# Editing an antibody against a Burkholderia AlpA protein

The target is an AlpA family phage regulatory protein from Burkholderia.

Target sequence: MKPIYLDIESVSAAISLSPAVIHKLVRQEEFPKPRALSGRRVGWLTREIEEWAEARTPSEFLPPPNCGTGRRKANAHVPD

Starting antibody Fv, with each chain numbered sequentially: VH: QVQLVQSGAEVKKPGASVKVSCKAFGYTFTRGSVHWVRQAPGQGLEWVGWIDLYKGDTRYAQKFQGRVTMTRDTSISTAYMELSRLRSDDTAVYYCARAYSPYSSRLGSWGQGTMVTVSS VL: DIQMTQSPSSVSASVGDRVTIACQASQYVEFFLNWYQQRPGKAPQLLIYAADNLQSGVPSRFSGSGSGTDFTLTINSLQPEDFATYYCQQSFSDPYTFGGGTKLEIK

A model of the two together, with the target as the first chain:
Amino acid sequence: MKPIYLDIESVSAAISLSPAVIHKLVRQEEFPKPRALSGRRVGWLTREIEEWAEARTPSEFLPPPNCGTGRRKANAHVPD
Amino acid sequence: QVQLVQSGAEVKKPGASVKVSCKAFGYTFTRGSVHWVRQAPGQGLEWVGWIDLYKGDTRYAQKFQGRVTMTRDTSISTAYMELSRLRSDDTAVYYCARAYSPYSSRLGSWGQGTMVTVSS
Amino acid sequence: DIQMTQSPSSVSASVGDRVTIACQASQYVEFFLNWYQQRPGKAPQLLIYAADNLQSGVPSRFSGSGSGTDFTLTINSLQPEDFATYYCQQSFSDPYTFGGGTKLEIK
């Protein structure tokens, strides 16, 4: 059973972007807003993260080879 | 540059309904959302609700729930707000405003406003 | 619902002055706070989004700051065209409520 809400570390792991990049995308309004859970605690609905991920345009260019991104699909669990 | 053009002023009696249109020019009408914001004479801004342009989902402020319906017709790039069972305190200028990102509530483009006057 | 409280409700200032407008949210909104300018008889126009980002075309004399619940709009060198009413709006969760407004009069 998948969690209903994800914290920043779980979102980072699920979509292979650093917390810093995710926060930048949120401020640029290119990523789902988190929801208030308790006090200052926020979390993202898993469904909204999945919808965002499915809306990504397929790339015709290879990702940069450095920075640990753009790795082969044969390892990590991370979906597209 | 996006331009939002709203329908003309309306004078209504209490108990009637009004439907305001908001036509977009210059960009596709399939991403982001349209928000409706009203301003009574001499008063501040009041958020009425929004419609998501892609899925058509709506959210309304609680005080309007049950009296407001927001729709869109993507084939003519037009959003609509219908307010029923009008009362005199519904007299206001009604603005449409566009948020272009589906993740955004910043209202970067505004219509010119539609004055709705409700008088007995 | 998140209530937005603006202060002051009005201010008079001279051209060239520095003016500061405060906005307080009743609940945590992180940085999801926008500022709008409304000139008399006109629709509002976005000035600042995400607390401190200037909208394209907005003069650099406008700036925003704050996070959480307390936010500030600053005009560093007031110009005659800045005569208007200013509104904050939280954009964290619907209903996306506005502050009561601050009317800026230029002497």
């Amino acid at each position: 059973m998948k969690p209903i809400y994800l914290d920043i570390e779980s979102v980072s792991a699920a979509i292979s972007l650093s917390p810093a990049v995710i926060h930048k995308l949120v401020r640029q309004e290119e990523f789902p807003k988190p929801r208030a859970l308790s006090g200052r605690r926020v979390g993202w609905l898993t469904r909204e993260i999945e919808e965002w991920a499915e809306a990504r345009t397929p790339s015709e260019f290879l990702p940069p080879p450095n920075c640990g991104t753009g790795r082969r699909k044969a390892n990590a669990h991370v979906p597209d | 540059q996006v331009q939002l053009v709203q329908s003309g002023a309306e004078v209504k009696k209490p108990g009637a309904s009004v439907k305001v249109s908001c036509k977009a020019f210059g960009y596709t009408f399939t991403r982001g959302s349209v928000h409706w914001v009203r301003q009574a004479p001499g008063q501040g801004l009041e958020w009425v609700g929004w419609i998501d342009l892609y899925k058509g989902d709506t959210r309304y402020a609680q005080k309007f729930q049950g009296r407001v319906t927001m729709t869109r017709d993507t084939s003519i790039s037009t959003a609509y707000m219908e307010l029923s069972r009008l009362r005199s305190d519904d007299t206001a200028v009604y603005y449409c405003a566009r948020a272009y990102s589906p993740y955004s509530s910043r209202l970067g483009s505004w219509g010119q406003g539609t004055m709705v006057t409700v008088s007995s | 619902d998140i209530q937005m409280t603006q202060s002051p409700s009005s201010v008079s200032a001279s051209v060239g002055d520095r003016v500061t407008i405060a906005c307080q949210a009743s609940q945590y909104v992180e940085f999801f706070l926008n500022w709008y300018q409304q000139r008399p008889g006109k629709a509002p126009q976005l000035l600042i989004y995400a607390a401190d980002n200037l909208q394209s075309g907005v003069p650099s004399r406008f700036s925003g700051s704050g996070s959480g619940t307390d936010f500030t709009l600053t005009i560093n060198s007031l110009q005659p065209e800045d005569f208007a009413t200013y509104y904050c709006q939280q954009s964290f969760s619907d209903p996306y409520t506005f502050g009561g407004g601050t009317k800026l009069e230029i002497k």

Every structure and outcome here is computed rather than measured, with each effect judged by comparing predicted interfaces.

## Design 1

Changing heavy tyrosine 103 to isoleucine is predicted to make binding worse. The tyrosine lies against target Glu29, Glu30, Phe31, Pro32 and Trp52, a broad patch that a smaller, branched side chain probably cannot cover. The variant cannot be placed reliably, and the starting antibody remains the incumbent, the best design so far.

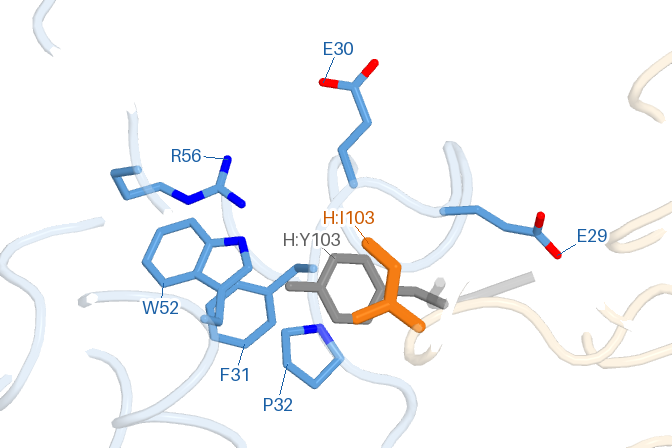
Heavy tyrosine 103 (old, gray) to isoleucine (new, orange), with target residues in blue, including Phe31, Pro32 and Trp52. In every panel, a dashed line is a polar contact in that particular model; the description keeps to bonds found in a majority of the models.

## Design 2

Light phenylalanine 31 to glutamate is predicted to bind far worse. The ring rests on target Val26 and Arg27. Glutamate could in principle pair with the arginine, but no dependable arrangement emerges, suggesting that nonpolar contact matters more here.

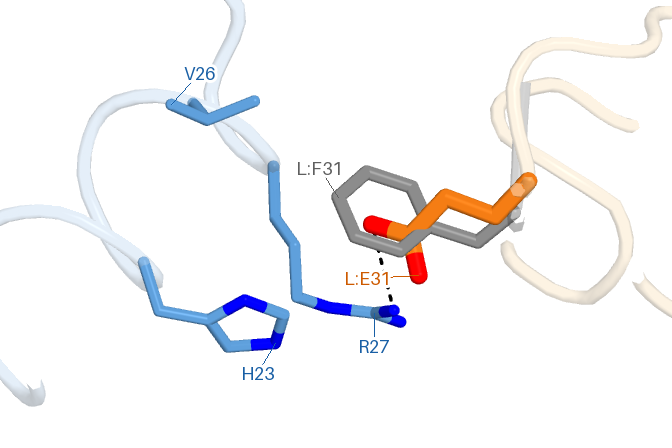
Light phenylalanine 31 to glutamate, beside target His23, Val26 and Arg27.

## Design 3

Two light edits, alanine 50 to glutamate and tyrosine 96 to valine, leave predicted binding about the same. Light Glu50 keeps the backbone hydrogen bond to target Arg27 and adds a salt bridge, but sits near the target's negative Glu29. Light Val96 loses the hydrogen bond to target Lys33. Gains and losses may cancel, and the incumbent stays.

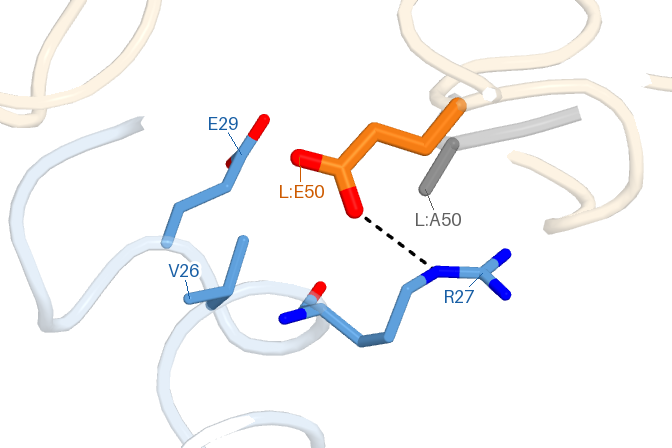
Light alanine 50 to glutamate, with target Val26, Arg27 and Glu29.

## Design 4

With heavy serine 104 changed to lysine, the antibody is predicted to bind worse. Serine sits against target Glu29 and hydrogen-bonds to it. Lysine offers a complementary charge but may be too long for the space, although its placement is uncertain.

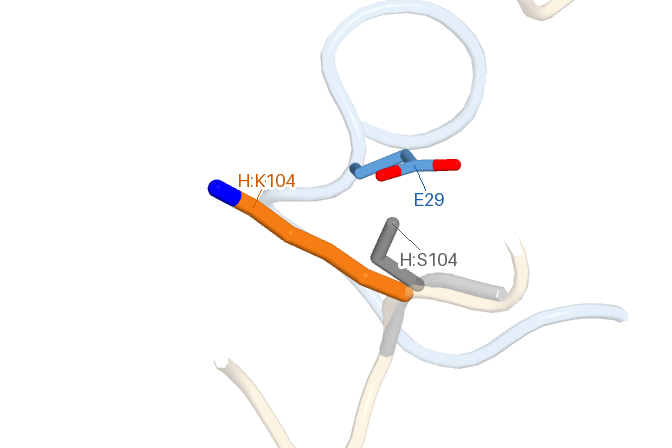
Heavy serine 104 to lysine, next to target Glu29.

## Design 5

Light tyrosine 28 to asparagine and light phenylalanine 92 to methionine together give worse predicted binding. The rings contact target Arg40 and Ala36, respectively. Losing aromatic surface is a plausible cost, but the new geometry is unresolved and neither edit can be singled out.

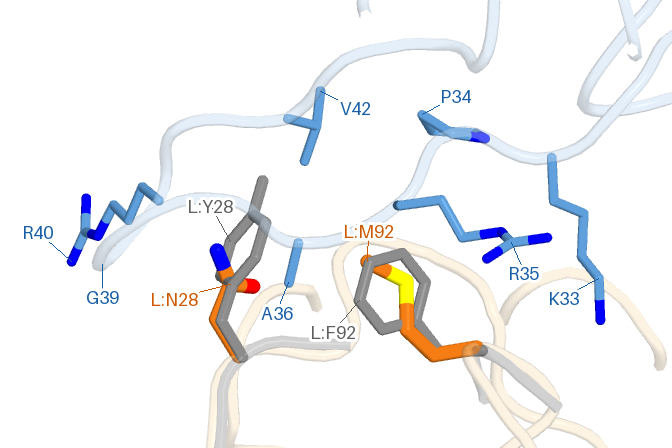
Light tyrosine 28 to asparagine and phenylalanine 92 to methionine, overlaid on the earlier design's pose near target Ala36 and Arg40.

## Design 6

Light phenylalanine 92 to proline is predicted to bind worse. Proline removes the ring that meets target Ala36 and constrains the loop's backbone. Either could matter, and the modelled complex is too uncertain to say which.

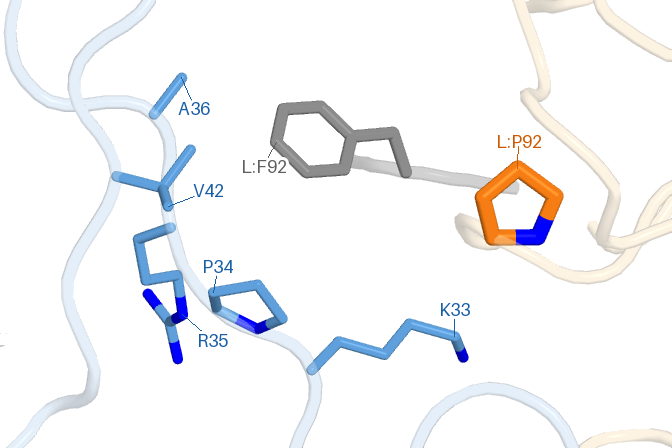
Light phenylalanine 92 to proline, with target Lys33, Pro34, Ala36 and Val42.

## Design 7

Pairing light phenylalanine 32 to tryptophan with light tyrosine 96 to aspartate makes predicted binding far worse. Light Phe32 nestles among target Val26, Lys33 and Pro34, while light Tyr96 hydrogen-bonds to that lysine. Tryptophan may crowd the site and aspartate may fall short, but there is no trustworthy structure to check.

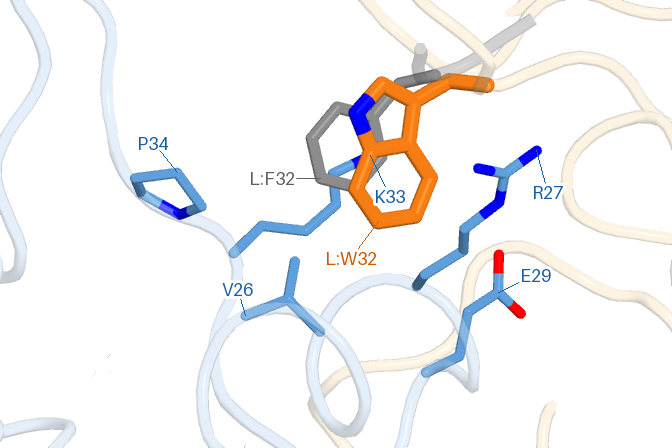
Light phenylalanine 32 to tryptophan, among target Val26, Lys33 and Pro34.

## Design 8

Heavy alanine 99 to valine plus heavy proline 102 to lysine is predicted to bind better, and both edits enter the incumbent. Neither original residue holds a steady target contact, nor does the valine, and the lysine only grazes target Glu51.

Meanwhile, heavy Lys55 loses its salt bridge to that glutamate, and hydrogen bonds disappear from heavy Ser101 to target Glu29 and from light Tyr96 to target Lys33. The contacts do not explain the gain, though a change in loop shape might.

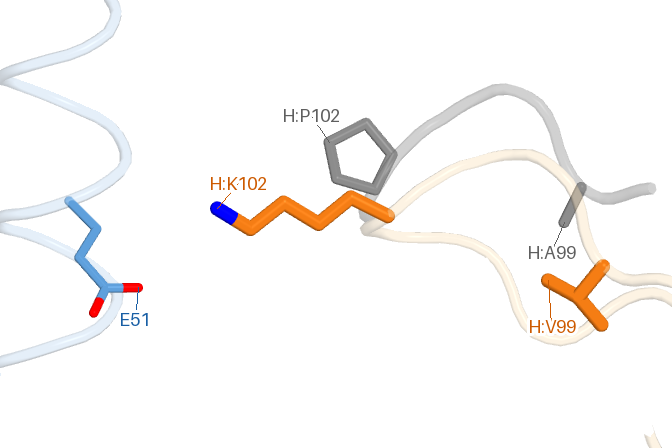
Heavy alanine 99 to valine and proline 102 to lysine, with target Glu51.

## Design 9

Predicted binding gets worse with heavy serine 101 to threonine and heavy lysine 102 back to proline. Threonine brushes target Glu29 just as serine does, while proline gives up the faint contact with target Glu51. This fits a useful role for the lysine without isolating it.

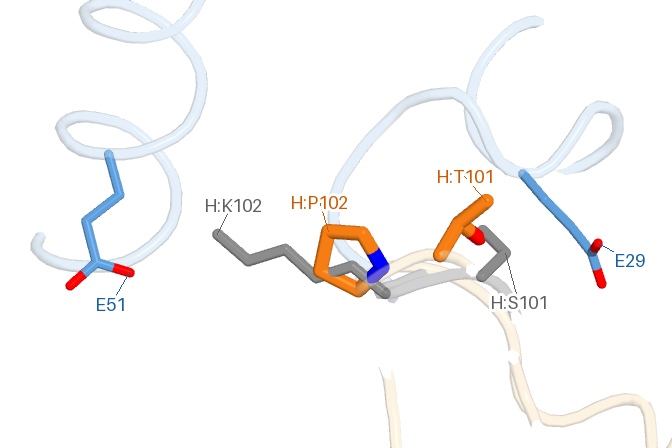
Heavy serine 101 to threonine and lysine 102 to proline, near target Glu29 and Glu51.

## Design 10

Heavy glycine 108 to alanine and light asparagine 53 to serine yield a design predicted to bind better, which becomes the incumbent. Heavy position 108 has no steady target contact either way, and the serine drops asparagine's hydrogen bond to the target Arg27 backbone. Target Lys33 trades a hydrogen bond with heavy Ser105 for one with the light Phe92 backbone. The benefit is probably indirect and cannot be assigned to either edit.

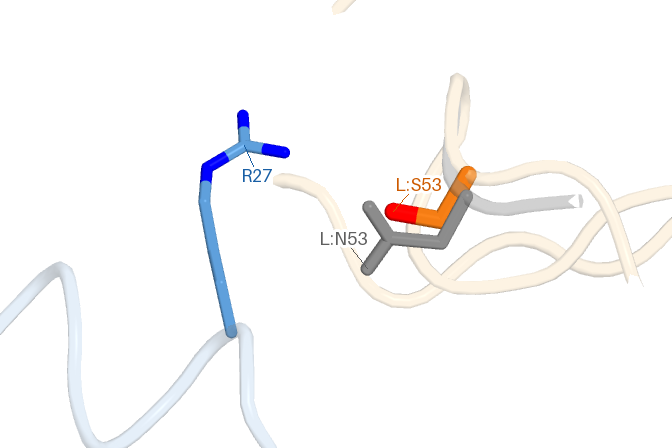
Light asparagine 53 to serine, beside target Arg27.

## Design 11

Light tyrosine 28 to glutamate is predicted to bind worse. In the incumbent, tyrosine spans target Arg40 and Val42. Glutamate reaches only the arginine and forms no salt bridge, so its charge apparently fails to repay the lost surface.

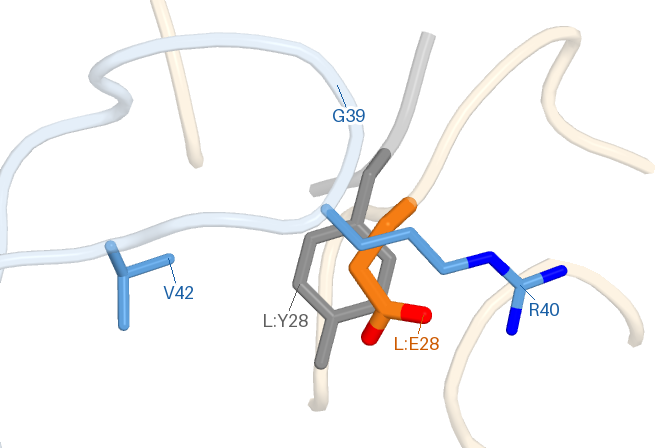
Light tyrosine 28 to glutamate, with target Gly39, Arg40 and Val42.

## Design 12

Combining heavy serine 104 to leucine with light tyrosine 49 to asparagine gives far worse predicted binding. Both original residues touch target Glu29, the tyrosine from the framework. The variant has no clear placement, but leucine cannot supply serine's hydroxyl and asparagine is shorter than tyrosine, so the glutamate may lose support from both chains.

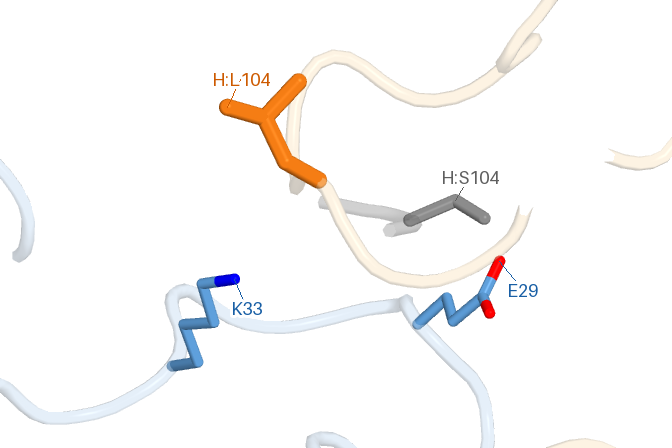
Heavy serine 104 to leucine, near target Glu29 and Lys33.

## Design 13

Heavy tyrosine 103 to valine, together with light tyrosine 28 to arginine, is predicted to bind far worse. Valine retains target Glu30, Phe31 and Pro32 but misses Glu29 and Trp52. Arginine gains a hydrogen bond to the target Arg40 backbone but loses target Val42. Other contacts shift too, and even a restored salt bridge from heavy Lys55 to target Glu51 seems unable to offset the missing rings.

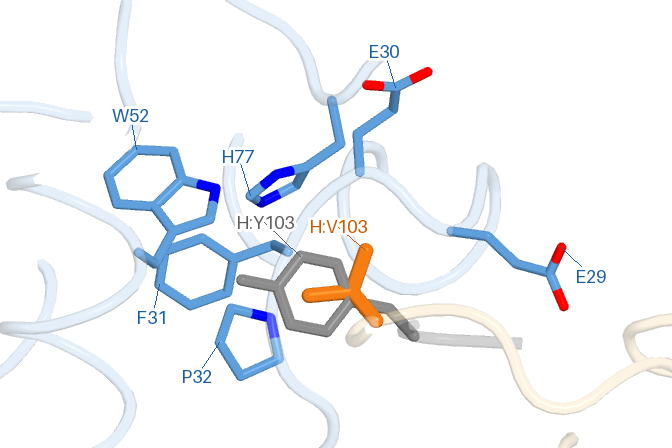
Heavy tyrosine 103 to valine, with target Glu29, Glu30, Phe31, Pro32 and Trp52.

## Design 14

After light tyrosine 28 to glutamine and light phenylalanine 31 to methionine, the antibody is predicted to bind worse. Methionine preserves the contacts with target Val26 and Arg27. Glutamine only skims target Arg40 and leaves target Val42, which light Glu30 now meets. That points toward position 28, though the edits are not separated.

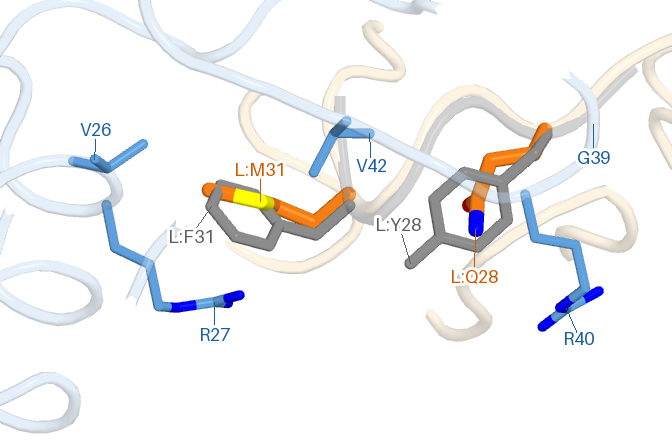
Light tyrosine 28 to glutamine and phenylalanine 31 to methionine, with target Val26, Arg27, Arg40 and Val42.

## Design 15

Light phenylalanine 32 to glutamate and light tyrosine 96 to glutamine make predicted binding far worse. Glutamate forms a salt bridge with target Lys33 but abandons target Val26 and Pro34. The lysine also loses its slight contact with light position 96 and its hydrogen bonds to the light Ser91 and Phe92 backbones. A charge pair seems a poor substitute for that enclosure.

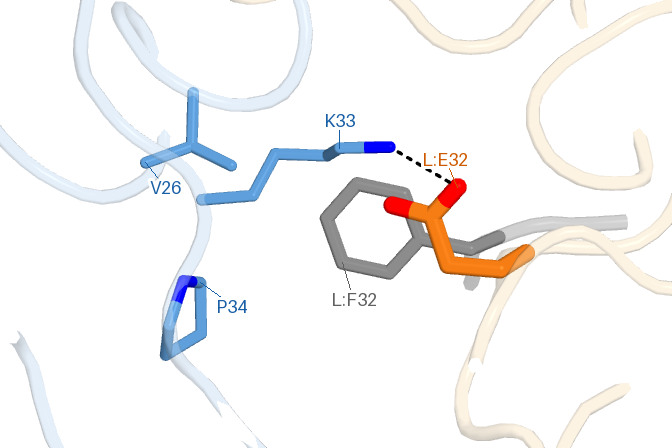
Light phenylalanine 32 to glutamate, among target Val26, Lys33 and Pro34.

## Design 16

Light glutamate 30 to methionine is predicted to bind better and is carried forward. Glutamate makes only glancing contact with target His23, Pro34 and Val42, whereas methionine settles against Pro34. A flexible, nonpolar side chain likely suits the proline ring better than a charge that prefers water.

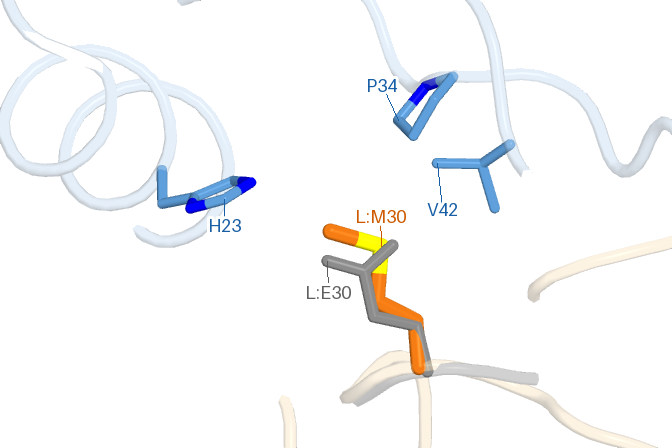
Light glutamate 30 to methionine, near target His23, Pro34 and Val42.

## Design 17

Predicted binding is essentially unchanged by heavy valine 99 to threonine and light tyrosine 96 to tryptophan, so the incumbent stands. Heavy position 99 still has no steady target contact. Tryptophan loses the hydrogen bond that tyrosine has regained with target Lys33, while light Phe92 closes against that lysine. As in design 3, this bond looks replaceable.

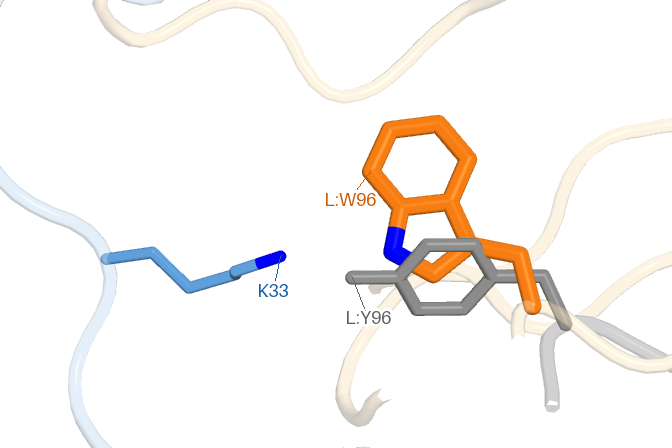
Light tyrosine 96 to tryptophan, beside target Lys33.

## Design 18

Light alanine 50 to proline with light serine 91 to arginine is predicted to bind far worse. Proline, which lacks a backbone NH, touches target Arg27 but loses the hydrogen bond. Arginine keeps position 91's backbone bond to target Lys33, yet neighboring light Phe92 loses its own, along with its contact with target Pro34. Either edit could be distorting the fit.

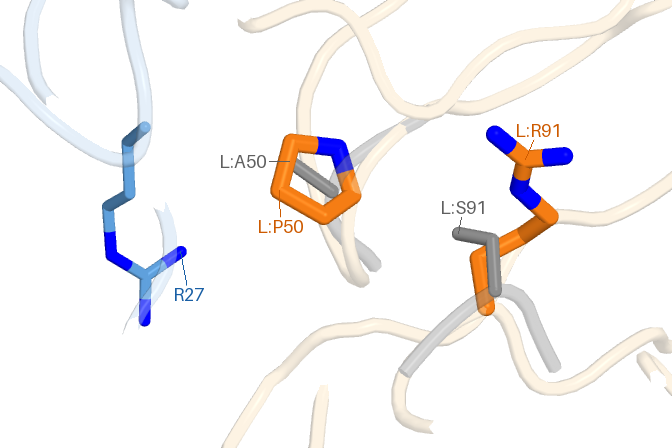
Light alanine 50 to proline and serine 91 to arginine, with target Arg27.

## What the predictions favor

Design 16 is the overall best and is predicted to bind far better than the start. It carries heavy Val99, Lys102 and Ala108, plus light Met30 and Ser53.

Final sequence: VH: QVQLVQSGAEVKKPGASVKVSCKAFGYTFTRGSVHWVRQAPGQGLEWVGWIDLYKGDTRYAQKFQGRVTMTRDTSISTAYMELSRLRSDDTAVYYCARVYSKYSSRLASWGQGTMVTVSS VL: DIQMTQSPSSVSASVGDRVTIACQASQYVMFFLNWYQQRPGKAPQLLIYAADSLQSGVPSRFSGSGSGTDFTLTINSLQPEDFATYYCQQSFSDPYTFGGGTKLEIK

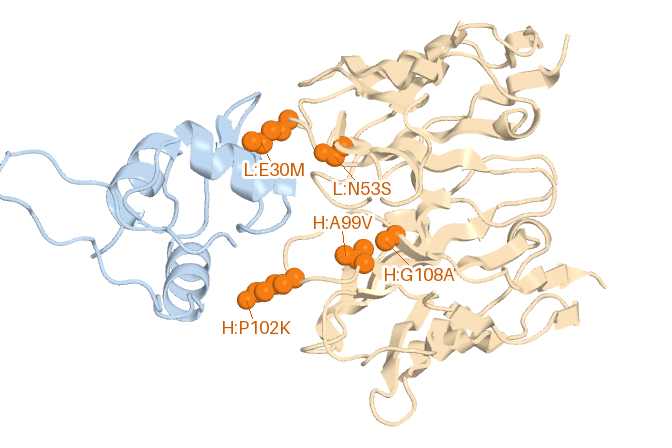
The final complex, with the target pale blue, the antibody pale orange and side chains that differ from the start as orange spheres.

The predictions favor aromatic coverage of the target: heavy Tyr103 across Glu29 to Pro32 and Trp52, light Phe31 on Val26 and Arg27, light Phe32 and Phe92 around Pro34, and light Tyr28 over Arg40 and Val42. Nonpolar methionine at light position 30 extends this surface and is the only gain traced to a single edit.

Polar contacts hold the target's charges. Its Glu29 meets small heavy Ser104, positive heavy Arg106 and light Tyr49. Its Arg27 pairs with light Asp52 and the light Ala50 backbone, and its Lys33 bonds to the light Ser91 and Phe92 backbones, with light Tyr96 apparently less essential.

The predictions disfavor trading the central rings for smaller or charged side chains, even beside an opposite charge. Designs with bulk at heavy position 104, or proline at light position 50 or 92, also fare poorly. Loop positions with little direct contact appear to offer more room for improvement.